Side-chain preferences of a minibinder against the Stage 0 sporulation protein A homolog

The target was the Stage 0 sporulation protein A homolog.

Target sequence: MFKIMIVEDDPKIKEIILENIKKWGFDGLCIYDFNEVLNVFVRYEPHLILMDINLPHFDGFYWCTKIREISKVPILFISSRNTNMDIIMAINIGGDDFIQKPFSLDVLIAKINALLRRTYSYTNIEPAVIEYNDVILNLKNSTLIYNKKTIELSKNEFKILNILMNNSGSVVSRNTIMRKLWEDENFIDDNTLTVNINRLRKKLSAIGLDNFIKTKKGQGYIII

Starting binder sequence: SPRQLTPEERRRAYQFMSKFYEFFKKYGTREEFIDFMVERVMRFYGLSEDDARRAIEEFLRLQ

Co-folded model of the target and the binder:
């Protein structure tokens, strides 16, 4: 079970984050004494830190520099500050990603999973979401989220989109898609694949994702 | 009355300032570095603005 340390001084935000990450199968710890951030880090040994920049006394930039003296743990900054300078600076001092308030809890979970997967890819953790270009596929409930709109996917639509989004930027052949579905005991033939691609495209278009799935004639499908 | 950083506070402040000095050298200006640091040095160490600016200028002279 991955452990998430939450360094946020707003009591509403920290409790909402804590409840949400626990719902997604993480362990969580909120900091209540903001002079103890490094000590709690050493004792709790988190796999990821959610770090608000605006904190009492020492800020999140300070604590990031202190943690980087002893660890490469993923740090995801959370901030209401939103200048490009703040973002570039956060990454340059050792942050791994940045999310701006107000944020979607689903986007937060997507960024947590991306950092954990990139850092601990040899671990046996299943990702909860896949994110690509602000499109979020929820792997637990088979829904797609874009621009605050949520659509439900059929079993086949979900599995096809999961395959394509895991291979974003690369062409996936029709035979590869059908083979992967067969390996999951969800066999479909070529005509059924075409029907499901068309249904998926229609659902995507309805939430503003025209041409999200592109056909490469004679090769297969790609997400760019 | 003017306040100076203790030797330990100075050491920690210089470590912190060094990490951001290299950033502002590449992507910003000396004045932007000072402006970024003044509020933080004031708040972290309980310094007046004048005392914080003096501490930052001393750091810069050593660079």

No experiment stands behind these structures or binding outcomes; all are computed predictions.

1. R12A/F20K could be called a loser, by a wide margin, for predicted binding to the target. In the starting design, F20 on the binder's first helix lay against target residues F61, M89 and I93, while binder R12 only grazed target Y62. The variant could not be placed reliably on the target. Burying a charged lysine in a hydrophobic patch was the likelier cause, although the mutations were not tested separately. The starting design remained the running best.

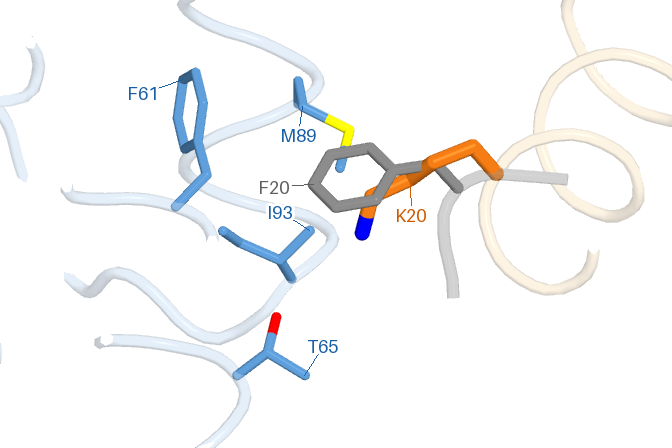
Binder mutation F20K beside target F61, M89 and I93, with the old side chain in gray, the new one in orange and target residues in blue. Here and below, any dashes link polar atoms that lie close in one sampled model; the text counts only contacts that most of the models share.

2. Modeling suggested that, upon F20Y/Y27N/F44Y, the binder lost much of its affinity for the target. F44, on the binder's second helix, had rested against target H57, F58 and Y62 and made a backbone hydrogen bond to H57. Binder Y27 had only brushed target M85 and N92. The mutations added hydroxyls to two interface rings and removed a peripheral ring, but no dependable complex emerged to show which change mattered. None was kept.

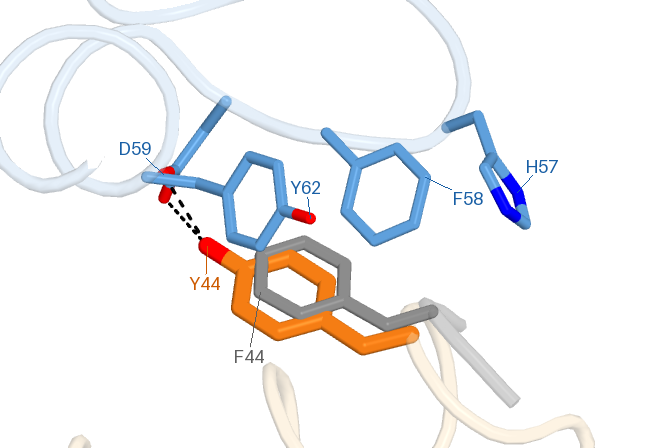
Binder mutation F44Y with target H57, F58, D59 and Y62.

3. For F20Y/R43G, the computed verdict was a severely impaired binder. In the running best, binder R43 lay along target H57 and hydrogen-bonded to its backbone. Glycine has no side chain to do this and tends to destabilize helices, while tyrosine at binder position 20 would bring a polar group toward target F61, M89 and I93. Either could have accounted for the result, as the variant's binding mode was unresolved.

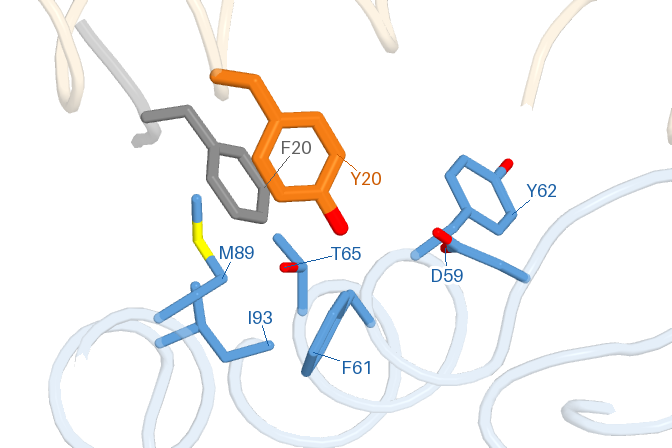
Binder mutation F20Y among target F61, Y62, M89 and I93.

4. The predicted affinity of the F23Y/R43A/F44E variant appeared far lower than that of the running best. Binder F23, on the first helix, had covered target M85, I88, M89 and N92, a largely nonpolar surface where a hydroxyl might lack a partner. The other mutations removed the arginine and the ring that had met target H57, and may have put a negative charge near target D59. Without a trustworthy model of the complex, these remained inferences from the old contacts.

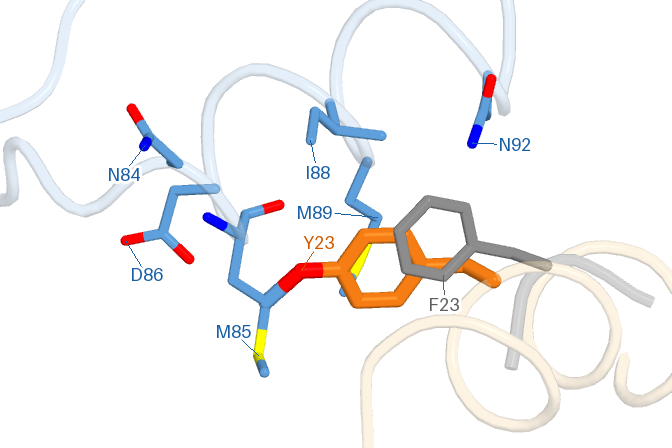
Binder mutation F23Y with target M85, I88, M89 and N92.

5. When F16L/R43F was put into the binder, predicted affinity for the target fell sharply. Binder F16, on the first helix, had nestled against target F61, Y62 and T65. Leucine is also hydrophobic, but offers less flat surface to aromatic neighbors. Phenylalanine at binder position 43 could not donate arginine's hydrogen bond to the backbone of target H57. The variant found no convincing position on the target, and both losses may have contributed.

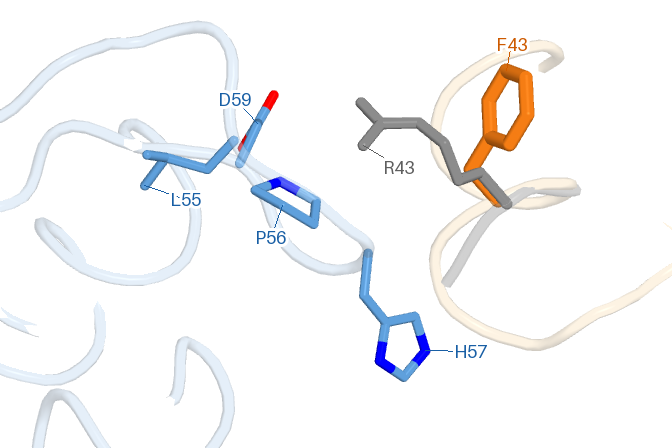
Binder mutation R43F near target L55, H57 and D59, with the variant superimposed on the earlier design's pose.

6. Against the target, F24L/F44D made for a much worse predicted binder. F24 on the binder's first helix had leaned on target M89, and leucine would have less bulk to offer there. Aspartate at binder position 44 was the more drastic change, replacing the ring between target H57, F58 and Y62 with a short acid near D59. Lost packing and charge repulsion were plausible causes, though the modeled arrangement was too uncertain to confirm them.

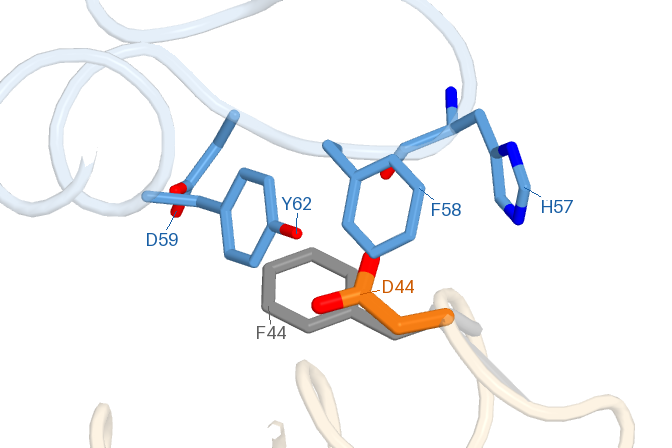
Binder mutation F44D with target H57, F58, D59 and Y62, overlaid on the earlier design's pose.

7. F20W/R40V/F44Q counted as a heavy loser for predicted binding. Binder R40, on the second helix, had formed a salt bridge with target D59, which valine cannot make. Tryptophan may have been too large for the site at target F61, M89 and I93, and glutamine gave up the aromatic surface facing target F58 and Y62. No reliable complex was obtained to separate these effects, and the starting design was still the running best.

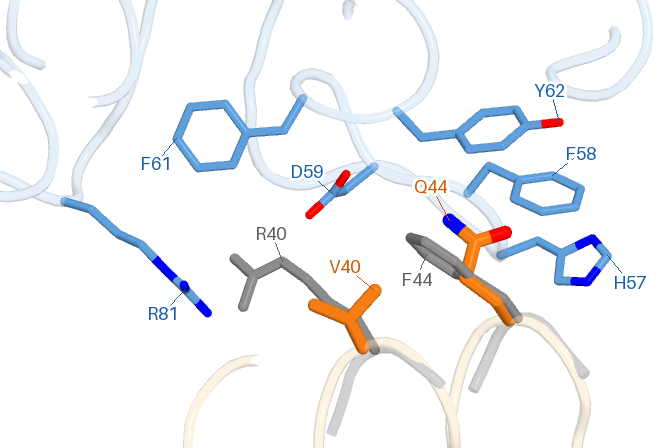
Binder mutations R40V/F44Q near target H57, F58, D59 and Y62, placed on the earlier design's pose.

8. Modeling suggested that, upon R12D/F44Y, the binder gained greatly in affinity for the target. Where binder R12 had scarcely reached target Y62, D12 packed against that residue, hydrogen-bonded to it and formed a salt bridge with target K66. The charge reversal thus gave the target's lysine a complementary partner. Binder Y44 preserved the phenylalanine's contacts with target H57, F58 and Y62 and added packing and a hydrogen bond to D59. Binder R43 also acquired a salt bridge with D59. Both sites gained polar interactions, so neither could take sole credit, but tyrosine at position 44 was evidently tolerable in this setting. R12D/F44Y was carried forward as the running best.

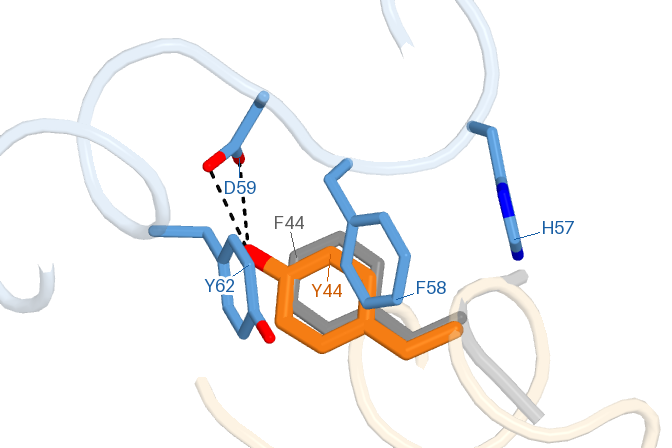
Binder mutation F44Y alongside target H57, F58, D59 and Y62.

9. The predicted verdict on Q15D/Y44M was a greatly impaired binder. Binder M44 still touched target F58 and Y62, but lost the packing and hydrogen bonds that Y44 had made with H57 and D59. On the first helix, binder Q15 had lightly touched target K66 and E69, whereas D15 held no consistent contact. The larger structural loss was at position 44, suggesting that a flexible hydrophobic chain was a poor substitute for a ring against this target loop. Neither mutation was retained.

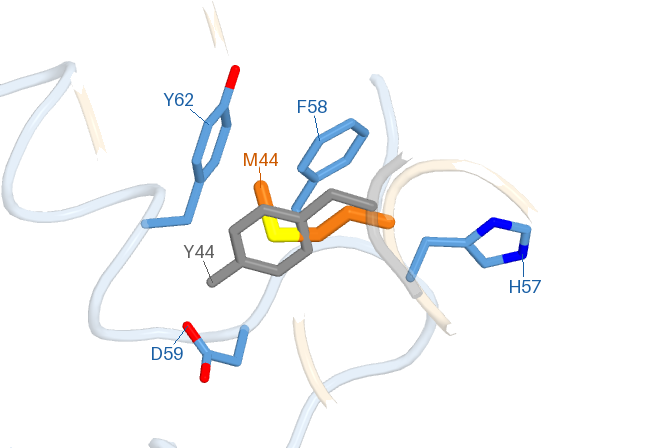
Binder mutation Y44M with target H57, F58, D59 and Y62.

10. Compared with the running best, the D12L/Q15V variant seemed to have lower affinity in the predictions. Binder L12 only skimmed target Y62, K66 and E69, giving up the aspartate's hydrogen bond and salt bridge. Binder V15 made marginal contact with target T65 and E69. A new salt bridge between binder R11 and target E69 apparently did not compensate. Nonpolar side chains looked poorly matched to this charged stretch of target helix.

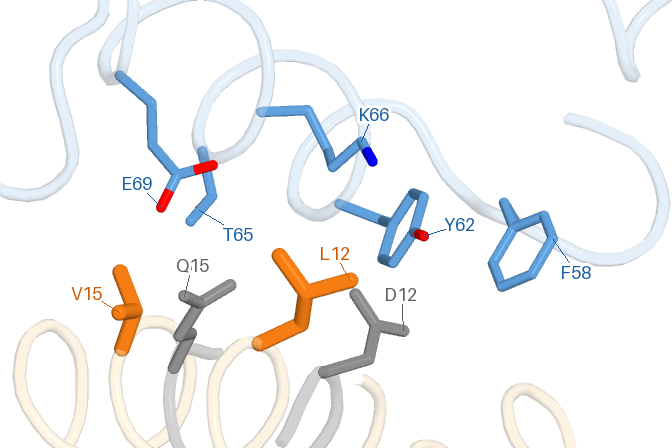
Binder mutations D12L/Q15V facing target Y62, T65, K66 and E69.

11. With Q15K/R40N in the binder, computed affinity dropped steeply. Binder K15 turned the glutamine's faint contact with target E69 into a salt bridge. The short, neutral N40, however, hardly reached target D59, with which the arginine had paired. One salt bridge had been traded for another, and the outcome suggested that the one to D59 was worth more, although a cost from K15 itself could not be excluded.

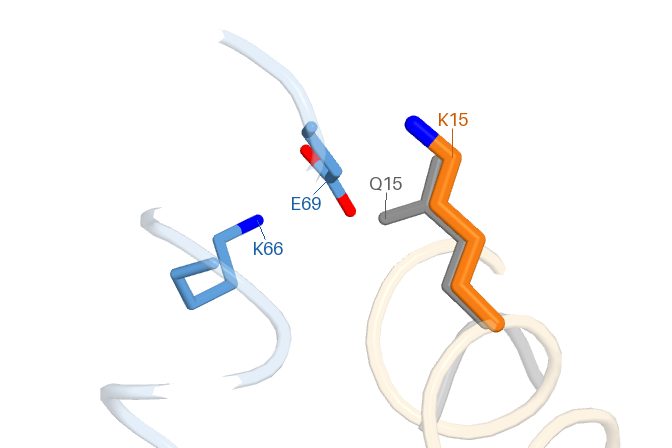
Binder mutation Q15K beside target K66 and E69.

12. F24Y/R43K/Y44E made for a far worse binder in the predictions. Binder Y44 had hydrogen-bonded to target D59, which glutamate would be expected to repel. Lysine kept the charge of binder R43 but not its guanidinium group, suited to engaging both target D59 and the H57 backbone. Binder Y24 added a hydroxyl to a ring that had contacted target M89. The variant had no well-defined placement, as in rounds 4 and 6, which also combined an acid at position 44 with other mutations.

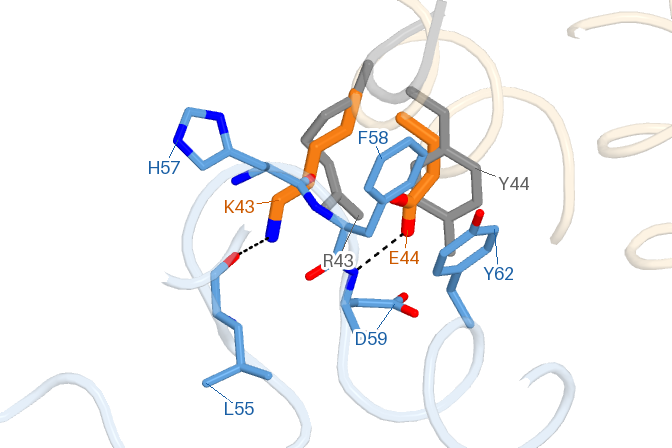
Binder mutations R43K/Y44E with target H57, F58, D59 and Y62.

13. Q15F/Y27I/Y44R could be called a decisive loser for predicted binding. Binder Q15 and Y27 had been at the fringe of the interface, whereas Y44 had been closely engaged with target H57, F58, D59 and Y62. Arginine might in principle have paired with D59, but no credible complex was produced. Loss of the ring at position 44 was a reasonable, if unisolated, explanation.

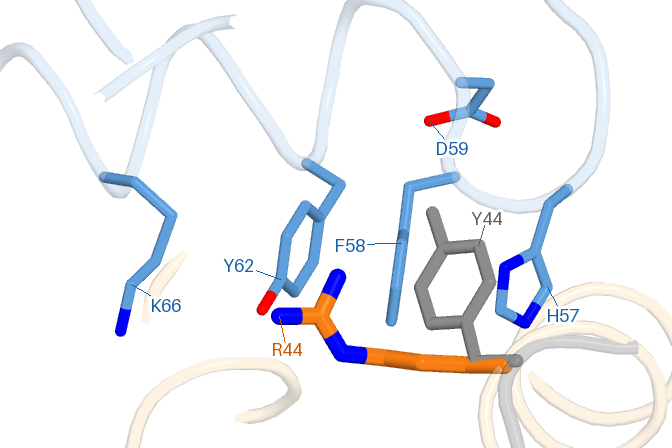
Binder mutation Y44R near target H57, F58, D59 and Y62, superimposed on the earlier design's pose.

14. Modeling indicated that, upon D12I/F23Q, the binder lost a great deal of affinity. Binder I12 made no lasting contact, forfeiting the aspartate's interactions with target Y62 and K66. Binder Q23 still met target M89 and N92, but no longer covered M85 and I88. New packing of binder F24 against target M85, and of binder R40 against target F61, seemed insufficient to offset the loss of both a polar anchor and hydrophobic coverage.

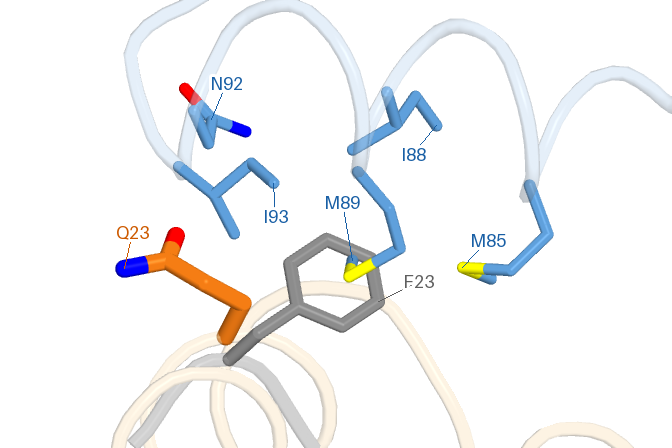
Binder mutation F23Q with target M85, I88, M89 and N92.

15. For F20Y/Y27N, the modeled verdict was a badly impaired binder. This was the variant of round 2 with D12 added, and it too could not be positioned with confidence. Binder F20 had sat against target F61, M89 and I93, while Y27 had made only light contact. Every variant containing Y20 had fared poorly, consistent with a penalty for burying its hydroxyl, though that mutation never appeared alone. R12D/F44Y remained the running best.

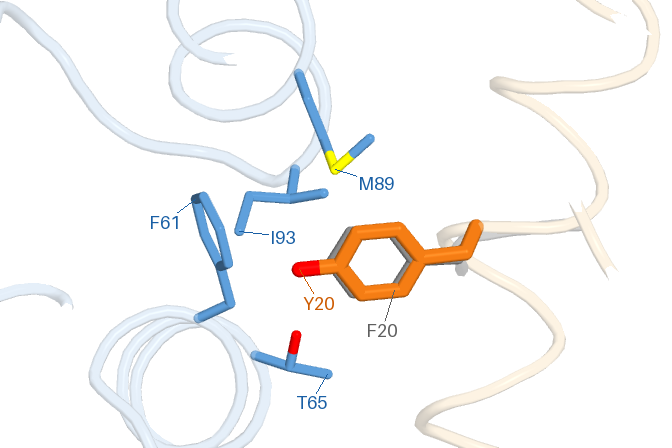
Binder mutation F20Y beside target F61, T65, M89 and I93.

16. The predicted affinity of the Q15R/F20M/Y44F variant appeared higher than that of the running best. Binder M20 stayed against target M89 and I93 but no longer reached F61, and binder Y27 gained packing against target N92. The restored F44 kept its contacts with target H57, F58 and Y62, while the hydrogen bond to D59 disappeared, as did binder R43's salt bridge to it. Binder R15 placed a positive charge near target K66, which is ordinarily unfavorable. The contacts did not readily explain the gain, although flexible methionine may have let the first helix settle more closely. All three mutations were carried forward into the new running best.

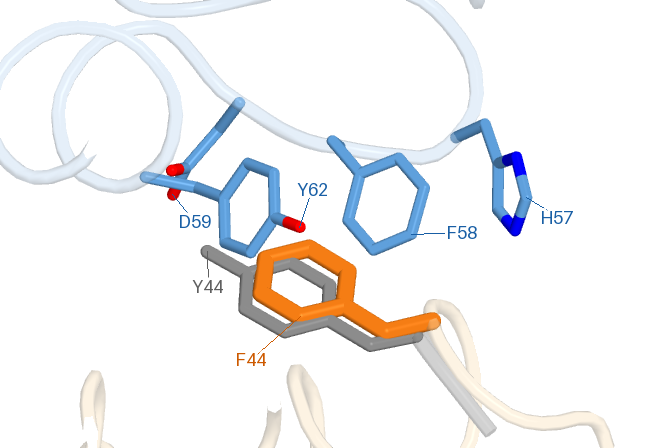
Binder mutation Y44F with target H57, F58, D59 and Y62.

17. When R15K/F16L/Y27W was introduced, predicted affinity for the target fell. Binder K15 formed a salt bridge with target E69 but remained close to the like-charged K66. Binder L16 kept contact with target Y62 while losing F61 and T65, and W27 met target I88 alone where Y27 had also met N92. Reduced packing along the first helix probably outweighed the new ion pair, and the mutations were not kept.

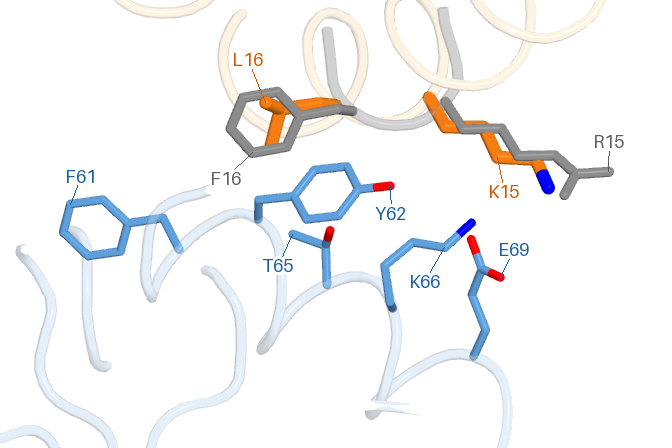
Binder mutations R15K/F16L facing target F61, Y62, T65, K66 and E69.

The best design overall was that of round 16. It differed from the start by R12D/Q15R/F20M, position 44 having returned to phenylalanine. It ranked far above the starting design in predicted binding, and its interface was modeled with confidence.

Final binder sequence: SPRQLTPEERRDAYRFMSKMYEFFKKYGTREEFIDFMVERVMRFYGLSEDDARRAIEEFLRLQ

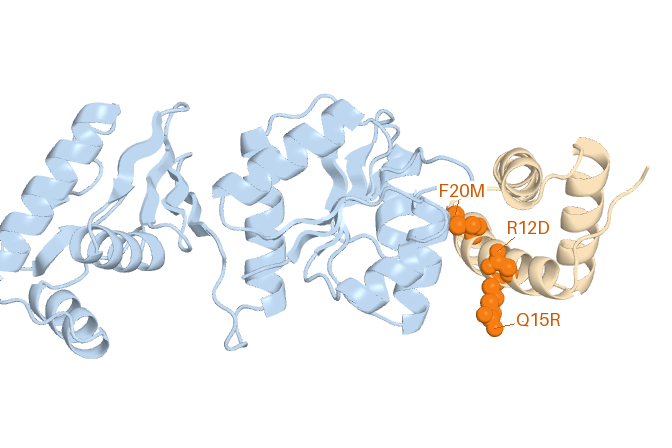
The whole final complex, with the target in pale blue, the binder in pale orange and the side chains changed by R12D/Q15R/F20M as orange spheres.

The predictions favored a hydrophobic center flanked by matched charges, although every round combined mutations and preferences at single positions were therefore inferred. At the center, binder F16 covered target F61, Y62 and T65, with binder K19 also against T65. Binder M20, F23, F24, Y27 and F36 together covered target F61, M85, I88, M89, N92 and I93. Position 20 suited a nonpolar side chain of moderate size, methionine or phenylalanine, and the leading designs kept phenylalanine at 16, 23 and 24.

At the target's loop, the predictions favored phenylalanine or tyrosine at binder position 44, against target H57, F58 and the neighboring helical Y62. They also favored arginine at 40 to pair with target D59, and arginine at 43 to hydrogen-bond to the backbone of H57. Aspartate at binder position 12, engaging target Y62 and K66, was common to both improved designs. The contribution of R15 remained unclear.

Changes to avoid, judging by the variants with poorer predicted binding, were lysine, tyrosine or tryptophan at binder position 20, nonaromatic residues at 44, and smaller or more polar side chains at 16, 23 and 24. The same held for aliphatic residues in place of D12 and for replacements of Y27, R40 or R43. A new salt bridge to target E69 never made up for the interactions surrendered alongside it.